Student: The target is a DUF4250 domain-containing protein from Clostridium: MIIDKDQIRNMNPYILLSLVNTKLRDEFENLKDFCKTYDLKEDEIITKMKTIDYKYDSEINQFTSI

The starting antibody Fv is: VH: EVQLVQSGAEVKKPGESLKISCKGSGYNFTSYPYGWVRQMPGKGLEWMGIIDPAESIIRYSPSFQGQVTISADKSITTAYLQWSSLKASDTAMYYCARPERYSRTGAFALWGQGTLVTVSS VL: DIVMTQTPLSSPVTLGQPASISCRSSQSLEELHPLKPLSWLQQRPGQPPRLLIYEISNRFSGVPDRFSGSGAGTDFTLKISRVEAEDVGVYYCMQKIGSRSTFGGGTKVEIK

A model of the two together, with the target as the first chain:
């Protein structure tokens, strides 16, 4: 599946959480590289995940619940 | 060792204030959120709320919103639960808990020993 | 809030026999959170709760393999394949979606 930035921005945040965490685990070293690949700003993803009480933990390269 | 140590048992009268503590040690305190759970005598577990000290985020169960205050002091690695005016119905065991680092859903893996609060006239 | 309903309230079991505990959520957990936000806790008499199972079926570190979890949607089950004396206590299901949690009402396992 080709993933574009509009699909990511409009996705249900829990589905996006699952997608992003899978990609971070399997394909990207950090959130910056993920965002660069999909032409997203880190703050945009971080803000969206905060709406469901998730935060980025750079030590494990995953969004984790609060 | 990695642990949550809670303050000792309290015996109080209605109308008094109280602040109980949960000290995390043996790990980086700000890497985790801390939840508070009430267990009334002979009853089940009730989630009260949670604090993320790193983000300064606090969330309350609707049943406890406005009834208690949750806070933390990062400098002494301690989370707090406090009442401005205790009621007899606040008599219960209170637990603090935090998740494991690697839990994606944040299941509460580490628990304090509990603080028994008794409120009677 | 998501209501978690446990059955039975009490489960007296002969030593060495299986026990099965049911938990039902008021909403489908899979639809709300794809990461399987259902866990099981054990509380032995006089002790704080202890995590047994997370993400529906994963045993937490140090939990014996006689404990297993299963389920999907709104219906979840904790099984103890062969109950031992140390398994006496109250078992709770719990959901945690984001920062918010709710517990089931508890199921007491006791030896008859």
């Amino acid at each position: 599946m080709i993933i574009d930035k509009d699909q990511i921005r409009n996705m249900n945040p829990y589905i996006l959480l699952s997608l992003v965490n899978t990609k971070l685990r399997d394909e990207f070293e950090n959130l910056k590289d993920f965002c660069k690949t999909y032409d997203l700003k880190e703050d945009e993803i971080i803000t969206k995940m905060k709406t469901i009480d998730y935060k980025y933990d750079s030590e494990i390269n995953q969004f984790t619940s609060i | 060792e990695v642990q949550l140590v809670q303050s000792g048992a309290e015996v109080k009268k209605p109308g008094e204030s109280l602040k109980i503590s949960c000290k995390g040690s043996g790990y980086n305190f700000t890497s985790y959120p801390y939840g508070w759970v009430r267990q009334m005598p002979g009853k089940g577990l009730e989630w009260m709320g949670i604090i993320d000290p790193a983000e300064s985020i606090i969330r309350y169960s609707p049943s406890f919103q406005g009834q208690v205050t949750i806070s933390a002091d990062k400098s002494i690695t301690t989370a707090y639960l406090q009442w401005s005016s205790l009621k007899a119905s606040d008599t219960a065991m209170y637990y603090c808990a935090r998740p494991e680092r690697y839990s994606r859903t944040g299941a509460f893996a580490l628990w304090g020993q509990g603080t028994l609060v008794t409120v009677s006239s | 809030d998501i209501v978690m309903t446990q059955t039975p309230l009490s489960s007296p079991v002969t030593l060495g026999q299986p026990a099965s505990i049911s938990c039902r959520s008021s909403q489908s957990l899979e639809e709300l959170h794809p990461l399987k936000p259902l866990s099981w806790l054990q509380q032995r008499p006089g002790q704080p709760p202890r995590l047994l199972i997370y993400e529906i079926s994963n045993r937490f570190s140090g939990v014996p393999d006689r404990f297993s979890g299963s389920g999907a949607g709104t219906d979840f089950t904790l099984k103890i394949s062969r109950v031992e004396a140390e398994d006496v206590g109250v078992y709770y299901c719990m959901q945690k979606i984001g920062s918010r949690s709710t517990f089931g009402g508890g199921t007491k396992v006791e030896i008859k």

All structures and binding effects here are computed predictions, not experimental measurements.

What do H:T30->A and H:A54->E do together? I number each chain sequentially, writing H: for heavy, L: for light and no prefix for the target.

Tutor: Predicted affinity increases greatly. Both original residues only graze K55. In CDR-H2, H:E54 now forms a salt bridge with that lysine, while H:A30 in CDR-H1 makes no lasting contact. K55 also gains a hydrogen bond from the H:S31 backbone and packing from H:E55. The new charge pair is the likeliest cause, though neither mutation is tested alone. This mutant becomes the working design.

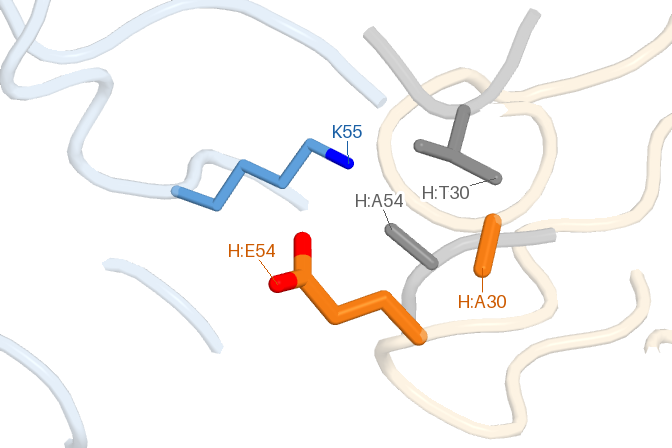
H:A54->E and H:T30->A are shown with K55, with old side chains gray, new ones orange and target residues blue. Only one of the repeated predictions is pictured each time, with dashes for its possible hydrogen bonds; only those that persist from model to model count as bonds in the text.

Student: What about H:R104->T, in CDR-H3?

Tutor: This mutant is predicted to bind more tightly. The arginine hydrogen-bonds to Q62, but its positive charge lies near R25. Threonine gives up that bond while keeping the packing against Q62 and T64 and the backbone-to-backbone hydrogen bond with S65. Relief of repulsion plausibly explains the gain, and the mutation is carried forward.

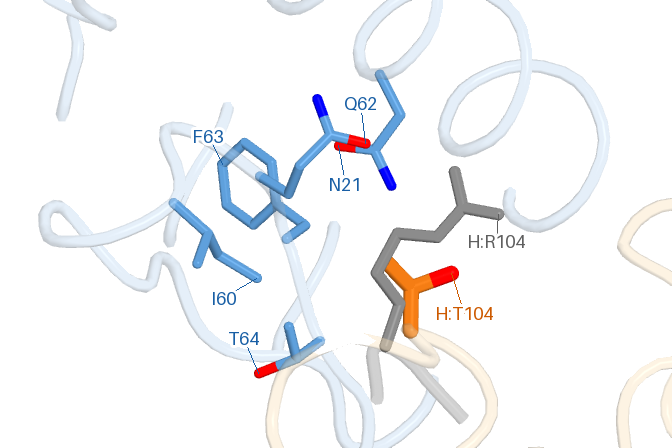
H:R104->T is shown with N21, I60, Q62, F63 and T64.

Student: And H:T104->Q at the same position?

Tutor: The predicted effect is negative. Glutamine picks up a backbone hydrogen bond to Y54 but loses threonine's contacts with Q62, T64 and S65. Being neutral is apparently not enough, and the longer side chain may fit less well. H:T104 stays.

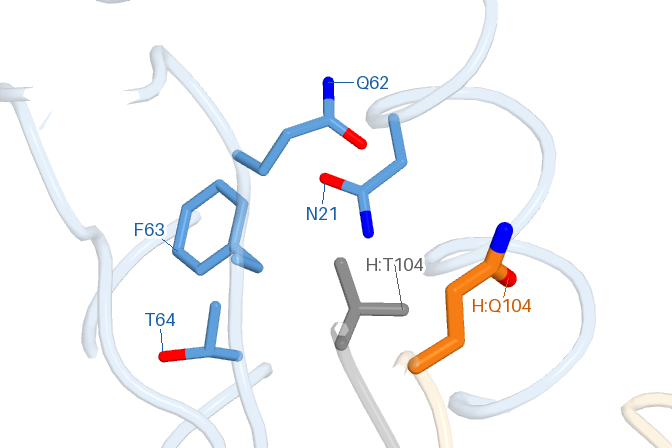
H:T104->Q appears beside N21, Q62, F63 and T64.

Student: How does H:G106->M with L:S99->G fare?

Tutor: It is predicted to bind much more weakly. In CDR-H3, methionine rests against T64, replacing glycine's backbone hydrogen bond to S65. In CDR-L3, removing the serine side chain costs a hydrogen bond to D53 and most of the packing against D53 and I66. Either change could be responsible, and neither is kept.

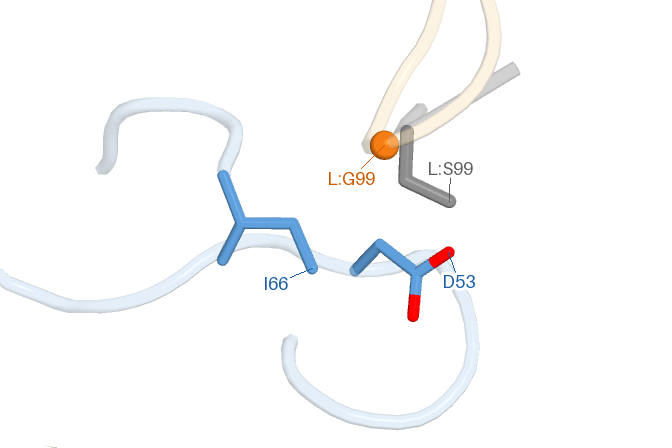
L:S99->G is shown with D53 and I66.

Student: What happens with H:P33->V and L:S99->N?

Tutor: Predicted affinity decreases sharply. In the working design, H:P33 of CDR-H1 and L:S99 both lie against I66, and the serine also bonds to D53. The mutant cannot be placed reliably on the target, so its contacts are unknown. Perhaps the space around I66 tolerates little reshaping.

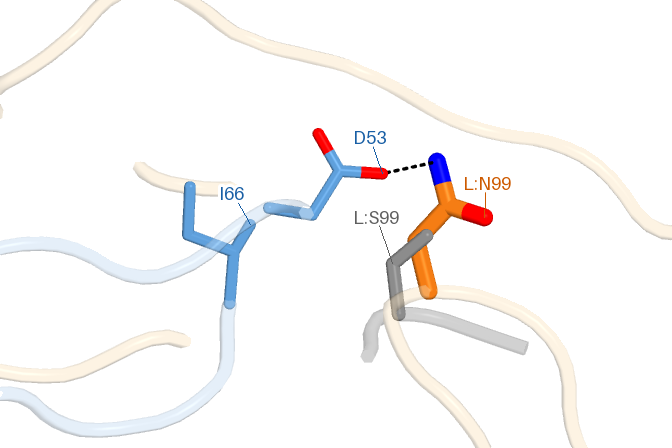
L:S99->N appears with D53 and I66.

Student: Suppose the mutations are H:P33->R and H:E54->R.

Tutor: That pair is predicted to bind worse. H:R33 still touches I66 and adds a hydrogen bond to the S65 backbone. H:R54, however, loses the salt bridge to K55 and finds no stable partner. Swapping an acid for a base beside a lysine is a likely cost, although the two effects cannot be separated.

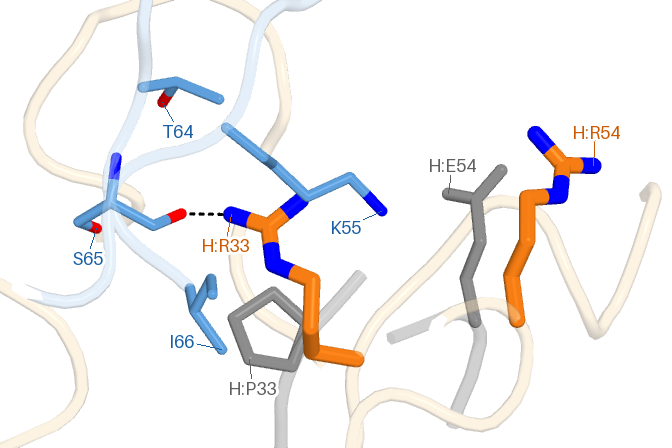
H:P33->R and H:E54->R are shown with K55, T64, S65 and I66.

Student: What comes of H:I57->E with H:T104->P?

Tutor: The predicted effect is strongly negative, and no dependable model of the complex emerges. Beforehand, H:I57 in CDR-H2 only brushes D53 and I66, while H:T104 pairs its backbone with S65. Proline restricts the backbone and lacks an amide hydrogen, and glutamate might repel D53, but both explanations are conjecture.

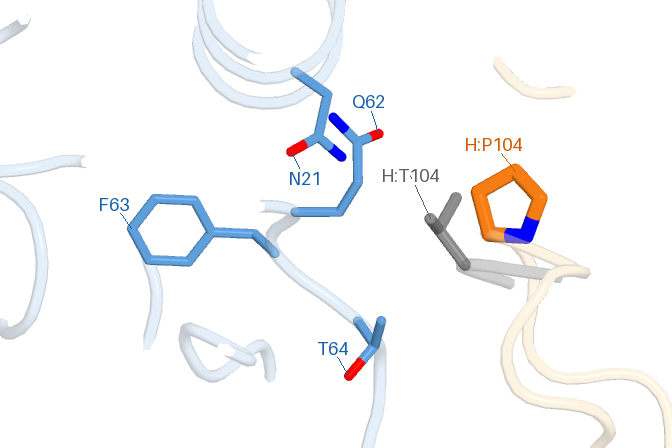
H:T104->P is drawn with N21, Q62, F63 and T64.

Student: And H:Y32->H together with H:T104->L?

Tutor: This mutant is predicted to bind more weakly. Histidine in CDR-H1 just skims K55, as the tyrosine does. Leucine retains the Q62 packing and S65 bond and adds a backbone bond to Y54, but it loses T64. Nearby, H:T105 and H:G106 lose their backbone bonds to S65. The larger residue may reseat the loop, though its effect is not isolated. The working design stands.

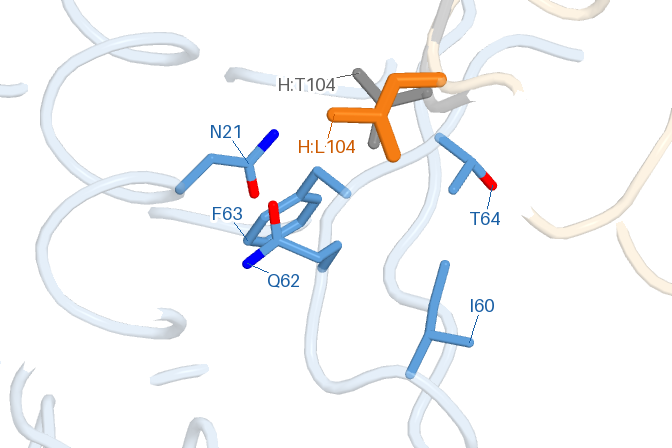
H:T104->L appears among N21, I60, Q62, F63 and T64.

Student: What does H:G106->Y do alone?

Tutor: It causes a large decrease in predicted affinity. Glycine's backbone hydrogen bond to S65 disappears, the tyrosine makes no persistent contact, and H:E55 comes off I66. Taken with the methionine mutant, this suggests that the loop needs glycine's small size or flexibility here.

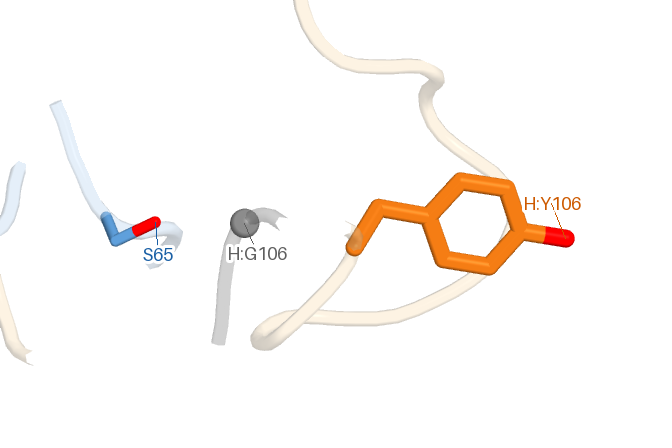
H:G106->Y is shown with S65.

Student: How about H:D52->Y, in CDR-H2?

Tutor: It is predicted to bind far worse. The aspartate forms a salt bridge with K55 and sits against I66. Tyrosine removes the charge and adds a bulky ring, either of which could disrupt that arrangement, but the mutant's placement is too uncertain to tell.

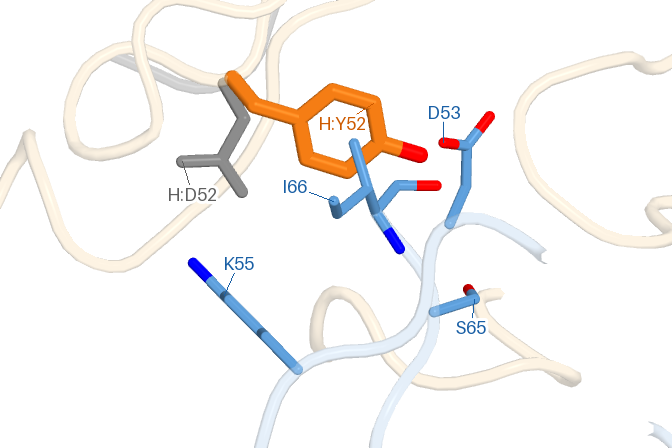
H:D52->Y is overlaid on the working design's pose, with D53, K55, S65 and I66.

Student: What is the effect of H:R101->Y, in CDR-H3?

Tutor: Predicted affinity decreases. Arginine lies along D57, E59 and I60 and forms salt bridges with both acids. Tyrosine instead meets T64 and hydrogen-bonds to the S65 backbone. Those contacts seem a poor exchange for a positive charge at an acidic patch, so the arginine remains.

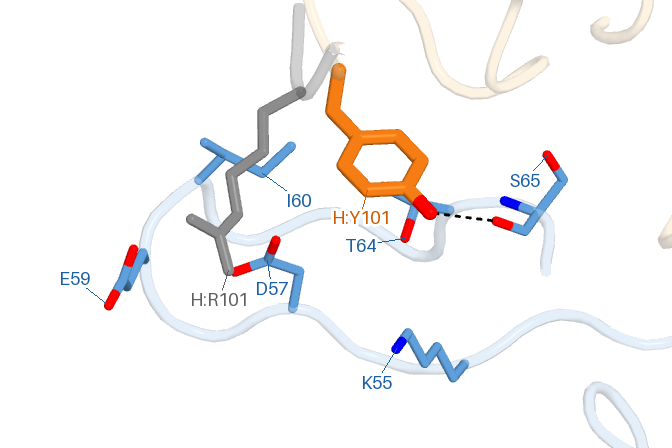
H:R101->Y is shown with K55, D57, E59, I60, T64 and S65.

Student: And H:E55->D, in CDR-H2?

Tutor: The predicted effect is negative. Glutamate reaches K50 for a salt bridge while lying against K55 and I66. Aspartate, one carbon shorter, pairs with K55 instead and loses that packing. The H:S31 bond to K55 and the H:D52 contact with I66 also go. Since the charge is unchanged, reach appears to matter.

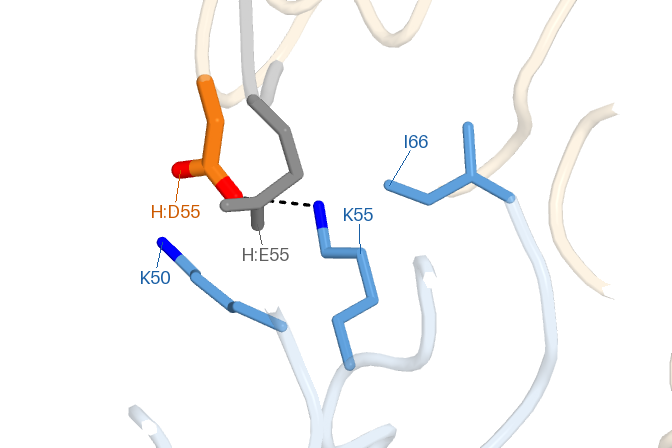
H:E55->D appears with K50, K55 and I66.

Student: What do L:E30->L and L:H33->N do in CDR-L1?

Tutor: Together they are predicted to bind better. L:H33 contacts Y14 and Y54 in the starting design but has no steady partner in the working design. Asparagine packs against Y14 and hydrogen-bonds to Y54, a role suited to its small polar amide. Neither L:E30 nor L:L30 engages the target consistently, so asparagine is the more obvious contributor, though that is unproven. Elsewhere, H:I57 meets I66, and backbone bonding to S65 shifts from H:T105 and H:G106 to L:G98. Both mutations join the working design.

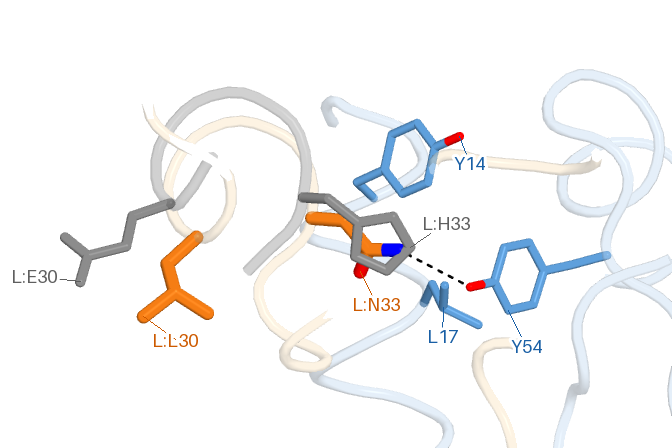
L:H33->N and L:E30->L are shown with Y14, L17 and Y54.

Student: How does H:R101->Y behave on this background?

Tutor: Again the mutant is predicted to bind more weakly. The salt bridges to D57 and E59 vanish, and this time tyrosine keeps only the I60 contact. The ring sits differently in the two mutants with the same outcome, which points to the missing charge.

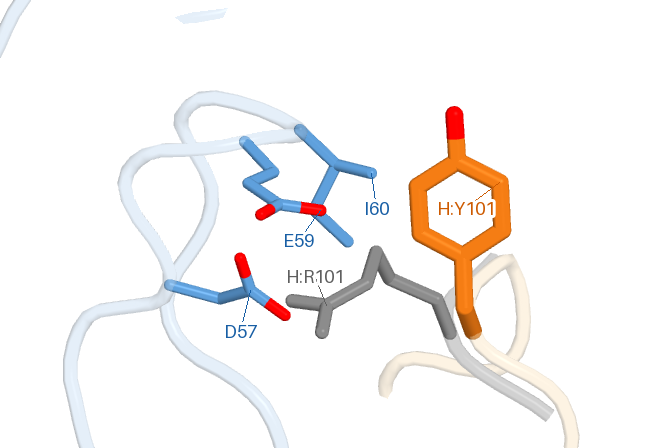
H:R101->Y is drawn with D57, E59 and I60.

Student: What about combining H:D52->Y with H:R101->L?

Tutor: Predicted affinity decreases steeply, and the complex cannot be modelled with confidence. Neutral residues cannot supply the salt bridges that H:D52 makes with K55 and H:R101 makes with D57 and E59. Because H:D52->Y alone already has a large predicted cost, leucine's share is unknown.

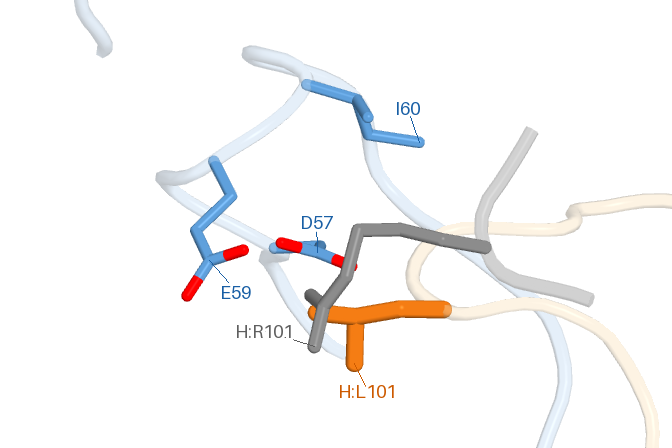
H:R101->L is overlaid on the working design's pose, with D57, E59 and I60.

Student: And H:D52->I with H:T104->K?

Tutor: This mutant is predicted to bind much worse, with no trustworthy structure to explain why. Isoleucine removes the acid facing K55, and lysine replaces the threonine beside Q62 and T64, possibly restoring repulsion from R25. Neither mutation is kept.

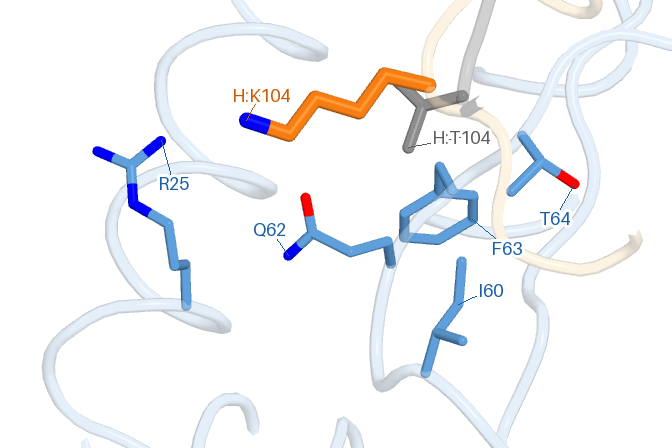
H:T104->K is overlaid on the working design's pose, with R25, I60, Q62, F63 and T64.

Student: Which design ranks highest overall?

Tutor: The one carrying H:T30->A, H:A54->E, H:R104->T, L:E30->L and L:H33->N. It is predicted to bind far more tightly than the start, with a confidently modelled interface. Its sequence is: VH: EVQLVQSGAEVKKPGESLKISCKGSGYNFASYPYGWVRQMPGKGLEWMGIIDPEESIIRYSPSFQGQVTISADKSITTAYLQWSSLKASDTAMYYCARPERYSTTGAFALWGQGTLVTVSS VL: DIVMTQTPLSSPVTLGQPASISCRSSQSLLELNPLKPLSWLQQRPGQPPRLLIYEISNRFSGVPDRFSGSGAGTDFTLKISRVEAEDVGVYYCMQKIGSRSTFGGGTKVEIK

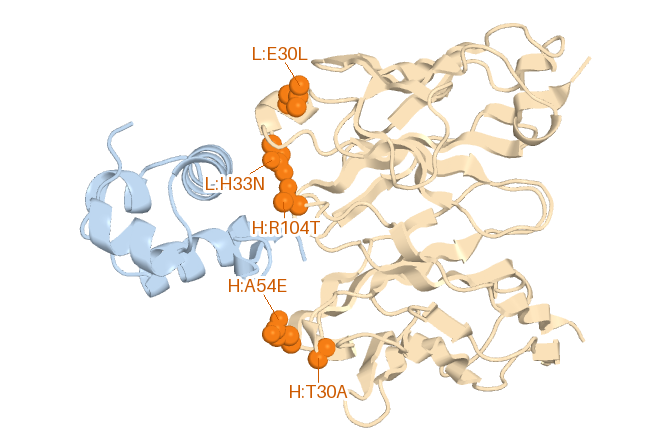
The whole final complex shows the target in pale blue and the binder in pale orange, with side chains that differ from the start as orange spheres.

Student: So what does this target want from a binder?

Tutor: The predictions favor matched charges: acids at H:52 and H:54 for K55, glutamate's reach at H:55 for K50, and arginine at H:101 for D57 and E59. Along Q62 to S65, they favor compact, neutral threonine at H:104 and glycine at H:106. Around I66, the small H:P33 and L:S99 seem worth keeping, though each is changed only alongside another mutation.

In the light chain, polar L:N33 meets Y14 and Y54, while L:P34, L:L35 and L:I97 cover the helix bearing Y14, L17 and S18. H:R59 pairs with D53, and L:K96 bonds to S65 and I66. Apart from L:N33, these roles rest on modelled contacts alone.

The predictions argue against removing or shortening the paired charged side chains, placing positive charge near R25 or K55, and putting bulky residues at H:52, H:104 or H:106.